Interviewer: Which surface of the target, ferrous iron transport protein A, does this nanobody cover?

Designer: A patch of strands and neighbouring loops, mixing hydrophobic and charged side chains. All structures and binding effects here come from modelling and have not been tested experimentally.

Interviewer: The target sequence is: MLKEVTTHTTRIRAISQLHRGDEIEARLSVGPAYDDVVIRRGQVQETAPGIGVVWIMDHASGMRKAINTDECSVWRVA

The starting nanobody is: QVQLQESGGGLVQAGGSLRLSCAASGISLRGNILAWYRQTPGKQRERIAIILPDGRTYYVDSVKGRFTISRDDAKNTMYLQMNSLIPEDTAVYYCNLIDTRGVALQFFWGRGTQVTVSS

This is the structural model for those sequences.
């Protein structure tokens, strides 16, 4: 279910840096001495910058899911 | 509808042990991220232990080696074994469940249980 981080990724700090079609992963920090845990992977469908939300097509489930950037970090896959 | 219920808190002497339990209803622990937090008056709530669905665990330095988080998905209950307790462990302890499988992340909390460690 939860997976190791993908190499060759770029941290996205502002939703304005994301575009429809981008491949991203959402990561949860579990502590400063530990690697992040990937909780979602998918392709960006749309963004709502005013509320800090990214909508993705989630690869694992095939369902549309929301990522709140206040709850996790977002990384674009090269 | 979803409820998390802590038990096992209380008063204990320094050097002693306690086992906290957190029973879930209305949601299965299986597949979800579980954590224990604690809070002392005047401070922000601190996450002290996490256990992932696959059983991997992580601890803050202040409890590492003394506390053990565990899960029993068949009983729908998670635990915090607290050994070698010191007065600085005095706090309200909260269990937490993060459901990552829905449309958005969902966070569920217990109401907390007091742990008091006397010298």

How do they meet?

Designer: Numbering runs sequentially along each chain, without an antibody scheme. The binder's CDR1 and CDR2 loops lie against target Leu2, Val30, Tyr34 and Val37. Its CDR3 loop packs against target Ile39, Trp55 and Glu71, and its backbone hydrogen-bonds to target Arg40, Lys65 and Ala66. Each round mutates the running best, initially this design.

Interviewer: Would p.Ile50Leu + p.Tyr59Phe disrupt binding?

Designer: No, predicted binding looks undisturbed. In CDR2, leucine rests on target Val30 as isoleucine does, and position 59 only grazes target Tyr34, with or without its hydroxyl. The starting design stays.

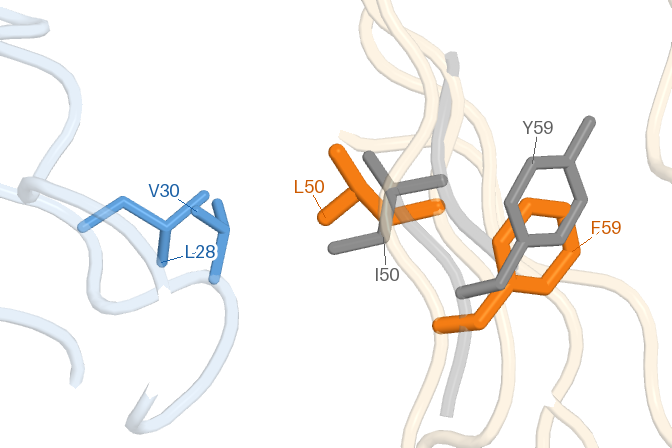
p.Ile50Leu + p.Tyr59Phe near target Leu28 and Val30, with old side chains gray, new ones orange and target residues blue. Each close-up shows one of several predicted models, with close polar atoms joined by dashes; some don't hold up in repeat predictions, and the text doesn't count them.

Interviewer: p.Ile50Tyr + p.Arg101Thr: good idea or bad idea for binding?

Designer: Bad idea; predicted binding drops. Tyr50 still meets target Val30, and CDR3's Thr101 keeps the backbone bond to target Lys65, which binder Gly102 now also reaches. These contacts don't explain the drop.

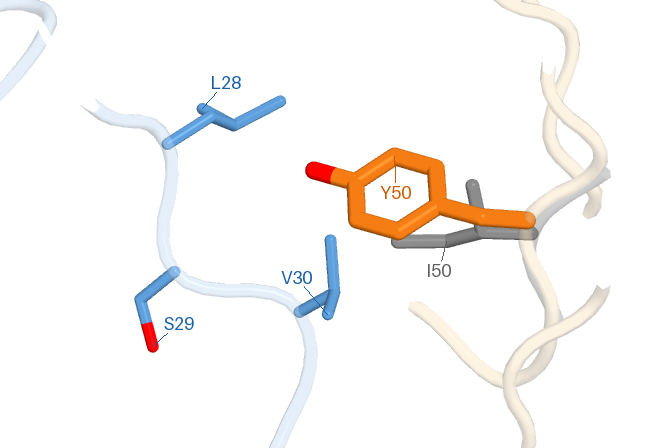
p.Ile50Tyr near target Leu28, Ser29 and Val30.

Interviewer: Does p.Ile33Val + p.Arg56Phe give better affinity than the running best?

Designer: No, much poorer predicted affinity. In CDR2, Phe56 presses against target Leu2, which arginine only brushed. But in CDR1, the shorter Val33 leaves Leu2 and scarcely reaches target Leu28, so lost hydrophobic packing there may be the cost.

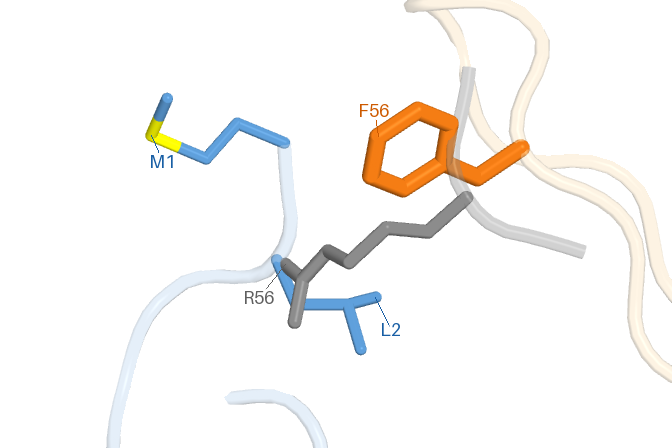
p.Arg56Phe near target Met1 and Leu2.

Interviewer: Claim: the p.Ile33Asp + p.Arg56Lys variant and the running best bind about equally. True or false?

Designer: False; it is predicted to bind far worse, and cannot be placed reliably on the target. Lysine keeps the charge at a marginal contact, so I suspect aspartate, which puts a charge where Ile33 met the hydrophobic target Leu2.

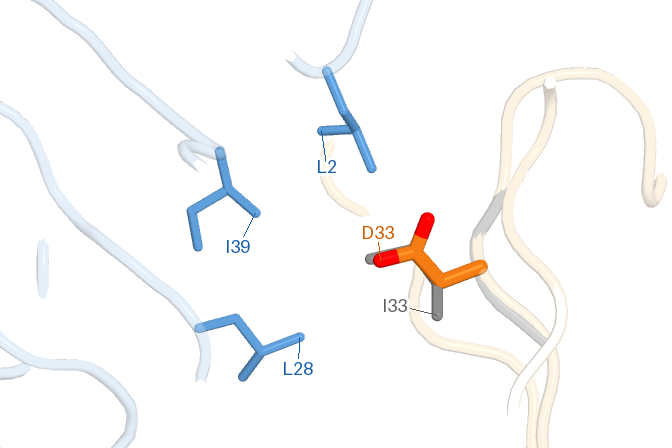
p.Ile33Asp laid onto the earlier pose, near target Leu2, Leu28 and Ile39.

Interviewer: If p.Tyr58Phe + p.Gly102Asn were made, would binding suffer?

Designer: Yes, the model says it would. CDR2's Phe58 still covers target Val30 and Tyr34, and Asn102 keeps the backbone bond to target Arg40. The contacts leave the loss unexplained.

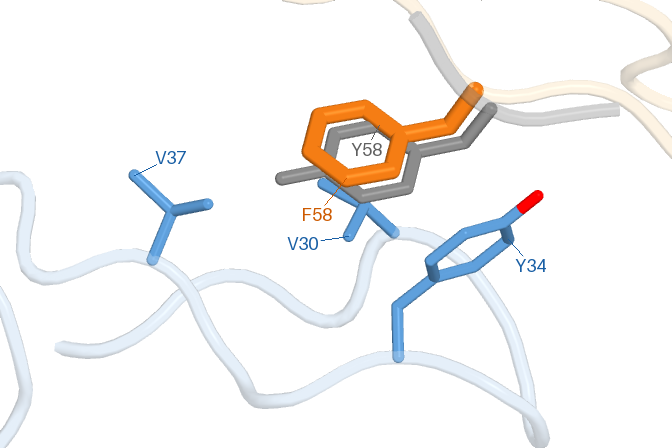
p.Tyr58Phe near target Val30, Tyr34 and Val37.

Interviewer: How would you characterise the impact of p.Tyr59Trp + p.Val103Lys on the bound state?

Designer: It is predicted to be destabilised. Position 59 stays peripheral. In CDR3, Lys103 keeps the backbone bonds to target Arg40 and Ala66 but trades target Trp55 for Met63, and binder Lys64 loses its hydrogen bond to target Tyr34. Valine may suit the flat Trp55 ring better than a flexible, charged chain.

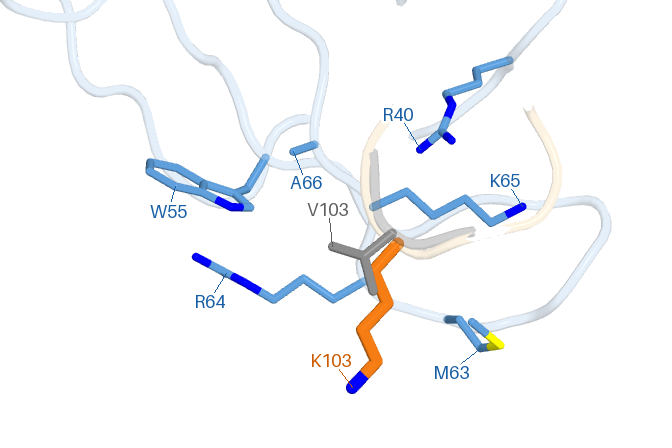
p.Val103Lys near target Arg40, Trp55 and Met63.

Interviewer: Would p.Tyr58Ser + p.Val103Glu disrupt binding?

Designer: Yes, predicted binding weakens. Ser58 still contacts target Val30 and Tyr34, though it offers less surface. Glu103 keeps its backbone bonds but, like lysine, loses target Trp55. Either mutation could be responsible.

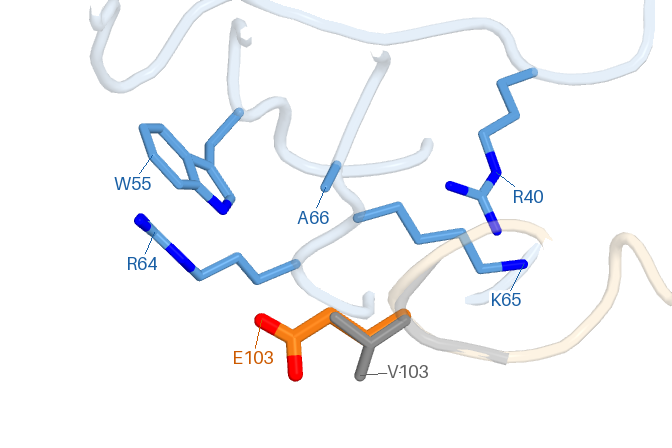
p.Val103Glu near target Arg40, Trp55 and Ala66.

Interviewer: p.Ile50Val + p.Gly102Ala: good idea or bad?

Designer: Bad; computed binding falls. Val50 remains on target Val30, and the Ala102 backbone bonds to target Lys65 as well as Arg40. Valine's smaller size might matter, but no lost contact accounts for the result.

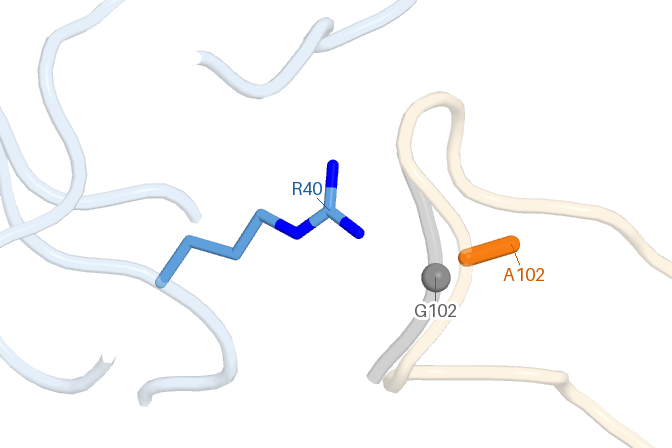
p.Gly102Ala near target Arg40.

Interviewer: Does p.Gly102Trp + p.Leu105Arg improve on the running best's affinity?

Designer: No, predicted affinity is far poorer, with no trustworthy binding arrangement. CDR3's Leu105 lay against target Ile39 and Glu71. Arginine might suit the glutamate, but probably not the isoleucine, and tryptophan could crowd the loop where it bonds to target Arg40.

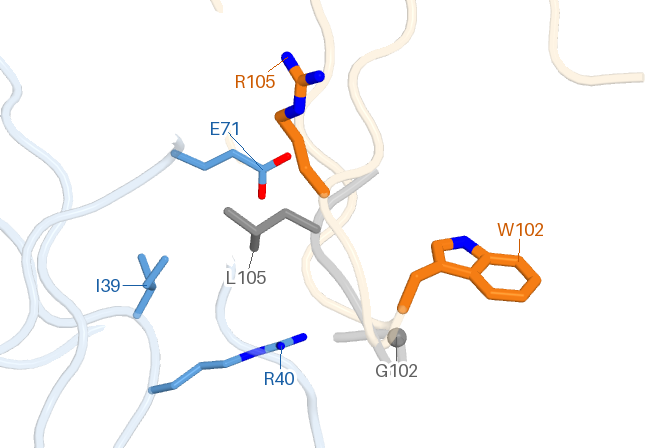
p.Gly102Trp + p.Leu105Arg laid onto the earlier pose, near target Ile39, Arg40 and Glu71.

Interviewer: Claim: the p.Ile33Tyr + p.Ala104Phe variant and the running best bind about equally. True or false?

Designer: False; it is predicted to bind better and becomes the running best. Position 33 moves from target Leu2 onto Val37 and Ile39. In CDR3, where alanine hardly reached the target, Phe104 lies against target Trp55 and Ala66. The binder shifts: its Arg47 and Ile98 gain packing on target Leu28 and its Leu105 on target Arg40, while its Lys64 loses the bond to target Tyr34. Both rings plausibly help by covering hydrophobic surface.

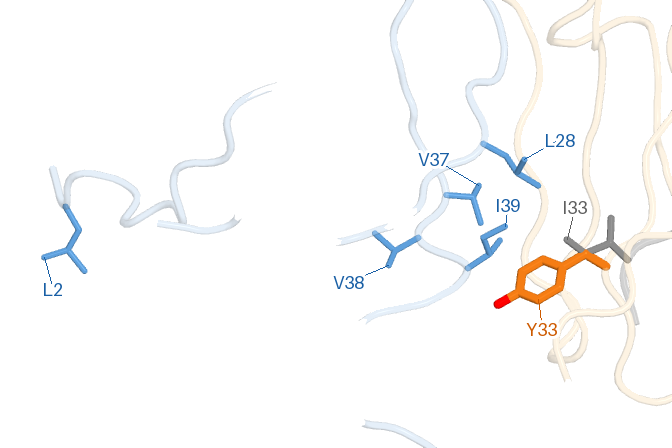
p.Ile33Tyr near target Leu2, Val37 and Ile39.

Interviewer: If p.Ile98Trp + p.Leu105Arg were made, would binding suffer?

Designer: Yes, severely in the prediction, which finds no dependable pose. Tryptophan may be too bulky where CDR3's Ile98 meets target Leu28. Arginine again replaces a leucine on target Ile39, and could also repel target Arg40.

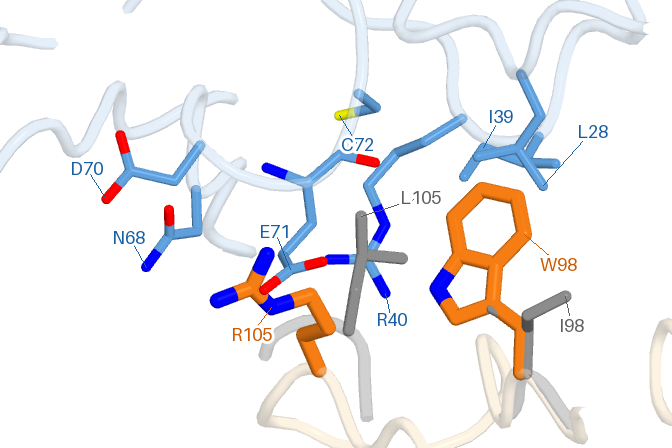
p.Ile98Trp + p.Leu105Arg laid onto the earlier pose, near target Leu28, Ile39 and Arg40.

Interviewer: What does p.Tyr33Asn + p.Ile50Val do to the bound state?

Designer: It destabilises the modelled complex. Asn33 gives up target Val37 and Ile39 and finds no lasting contact. Val50 leaves target Leu28 and Val30 and only skims Val37. Both smaller side chains seem to leave hydrophobic surface uncovered.

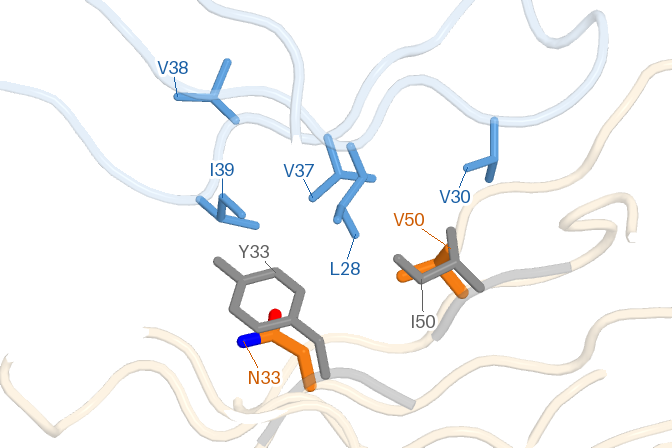
p.Tyr33Asn + p.Ile50Val near target Leu28, Val30, Val37 and Ile39.

Interviewer: Would p.Ile98Val + p.Phe107Trp disrupt binding?

Designer: No, it enhances predicted binding, and both mutations carry forward. Val98 lets go of target Leu28, and binder Leu105 of target Arg40. CDR3's Trp107 keeps phenylalanine's contacts with target Leu28 and Glu71. Its larger ring may fill the space better, though the two mutations can't be separated.

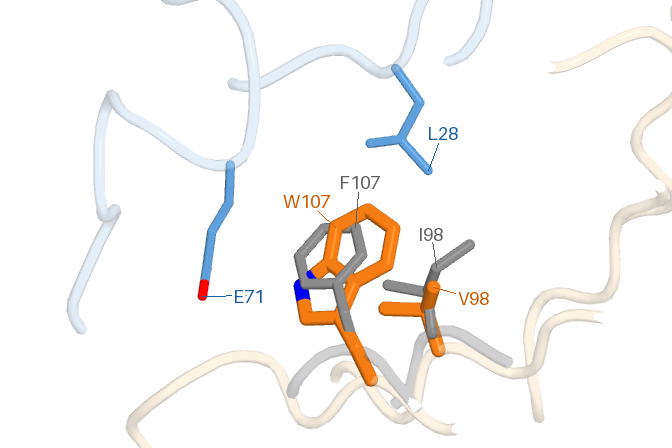
p.Ile98Val + p.Phe107Trp near target Leu28 and Glu71.

Interviewer: p.Val103Ala + p.Leu105Ile: good idea or bad?

Designer: Bad; predicted binding drops sharply. Ala103 keeps its backbone bonds but loses target Trp55, and Ile105 moves from target Ile39 to Arg40. Binder Tyr33 and Tyr58 both lose target Val37, although Tyr58 gains Tyr34, and binder Arg47 loses target Leu28. Small changes in CDR3 appear to loosen packing across the interface.

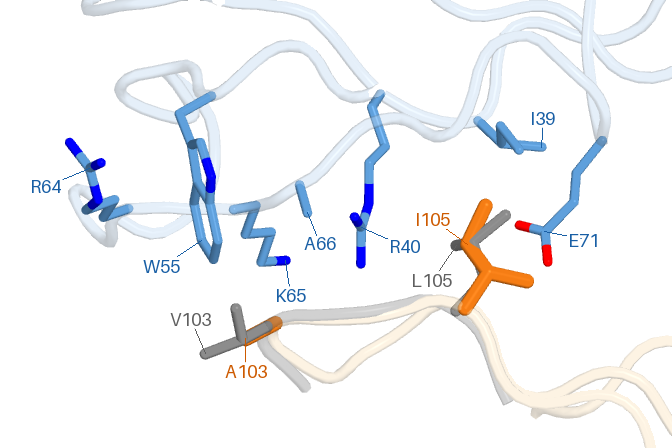
p.Val103Ala + p.Leu105Ile near target Ile39, Arg40 and Trp55.

Interviewer: Does p.Leu52Phe + p.Tyr59Leu give better affinity than the running best?

Designer: No, poorer predicted affinity. CDR2's Phe52 sits on target Val37 as leucine does, and Leu59 loses only a glancing contact with target Val30. The ring may fit less well, but the contacts don't settle it.

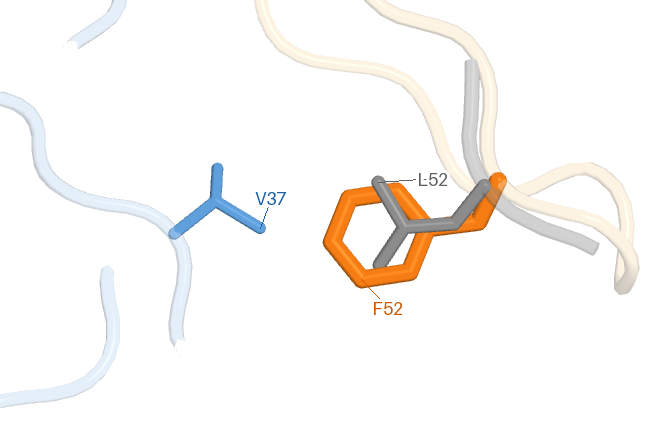
p.Leu52Phe near target Val37.

Interviewer: Claim: the p.Tyr59Arg + p.Gly102Leu variant and the running best bind about equally. True or false?

Designer: False; its predicted binding is better, making it the running best. Arg59 remains at the fringe of target Val30, and Leu102 keeps the backbone bond to target Arg40. Binder Thr100 gains a backbone bond to target Lys65, and binder Leu105 regains Arg40. Neither new side chain packs against the target, so the benefit may be indirect, perhaps through CDR3's shape.

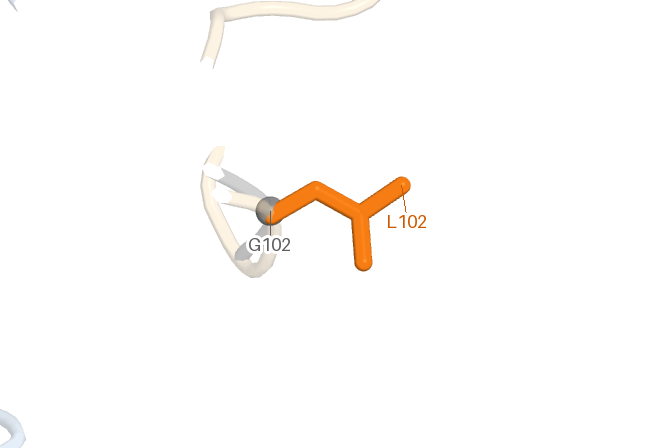
p.Gly102Leu, with no target residue close enough to draw.

Interviewer: If p.Leu102Phe + p.Val103Tyr were made, would binding suffer?

Designer: Yes, it is expected to. Both positions keep their backbone bonds, and Tyr103 hydrogen-bonds to target Trp55 and packs against it, Arg64, Lys65 and Ala66. But binder Phe104 loses Trp55, suggesting that the neighbouring rings compete for it.

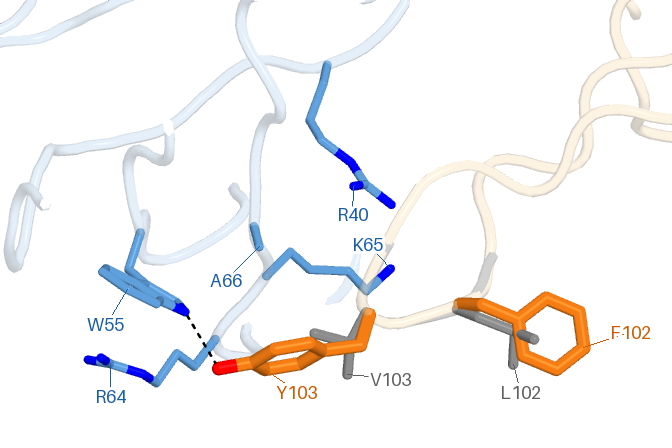
p.Leu102Phe + p.Val103Tyr near target Trp55, Arg64, Lys65 and Ala66.

Interviewer: Which design is best overall?

Designer: The one carrying p.Ile33Tyr + p.Tyr59Arg + p.Ile98Val + p.Gly102Leu + p.Ala104Phe + p.Phe107Trp. It has a confidently modelled interface and is predicted to bind far better than the start.

Its sequence is: QVQLQESGGGLVQAGGSLRLSCAASGISLRGNYLAWYRQTPGKQRERIAIILPDGRTYRVDSVKGRFTISRDDAKNTMYLQMNSLIPEDTAVYYCNLVDTRLVFLQWFWGRGTQVTVSS

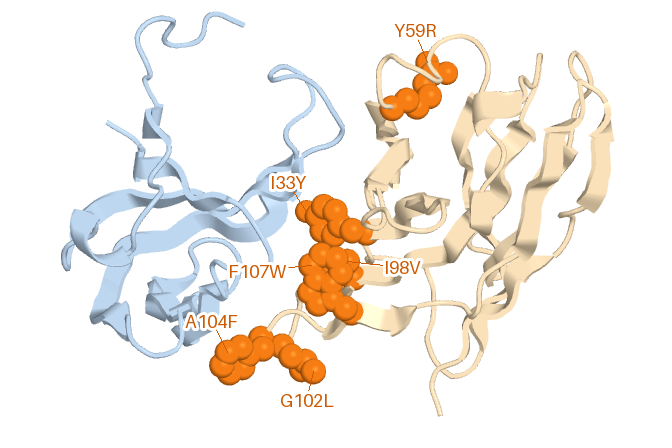
The whole final complex, with the target pale blue, the binder pale orange and side chains that differ from the start as orange spheres.

Interviewer: What does this target want from a binder?

Designer: The predictions favor covering its hydrophobic Leu28, Val30, Val37 and Ile39. On the binder, that means an aromatic Tyr33, aliphatic Ile50, Leu52 and Leu105, and the ring of Tyr58. Trp107 spans target Leu28 and Glu71, hydrogen-bonding to the latter, while framework Arg47 bonds to the backbone of target Ser29.

They also favor a CDR3 whose backbone, at positions 100, 102 and 103, bonds to target Arg40, Lys65 and Ala66, with a compact Val103 and an aromatic Phe104 sharing target Trp55.

They disfavor small or charged residues at binder position 33, charged, tiny or bulky replacements for Val103, and arginine at 105. Every mutation came paired with another, so these single-position preferences remain inferences.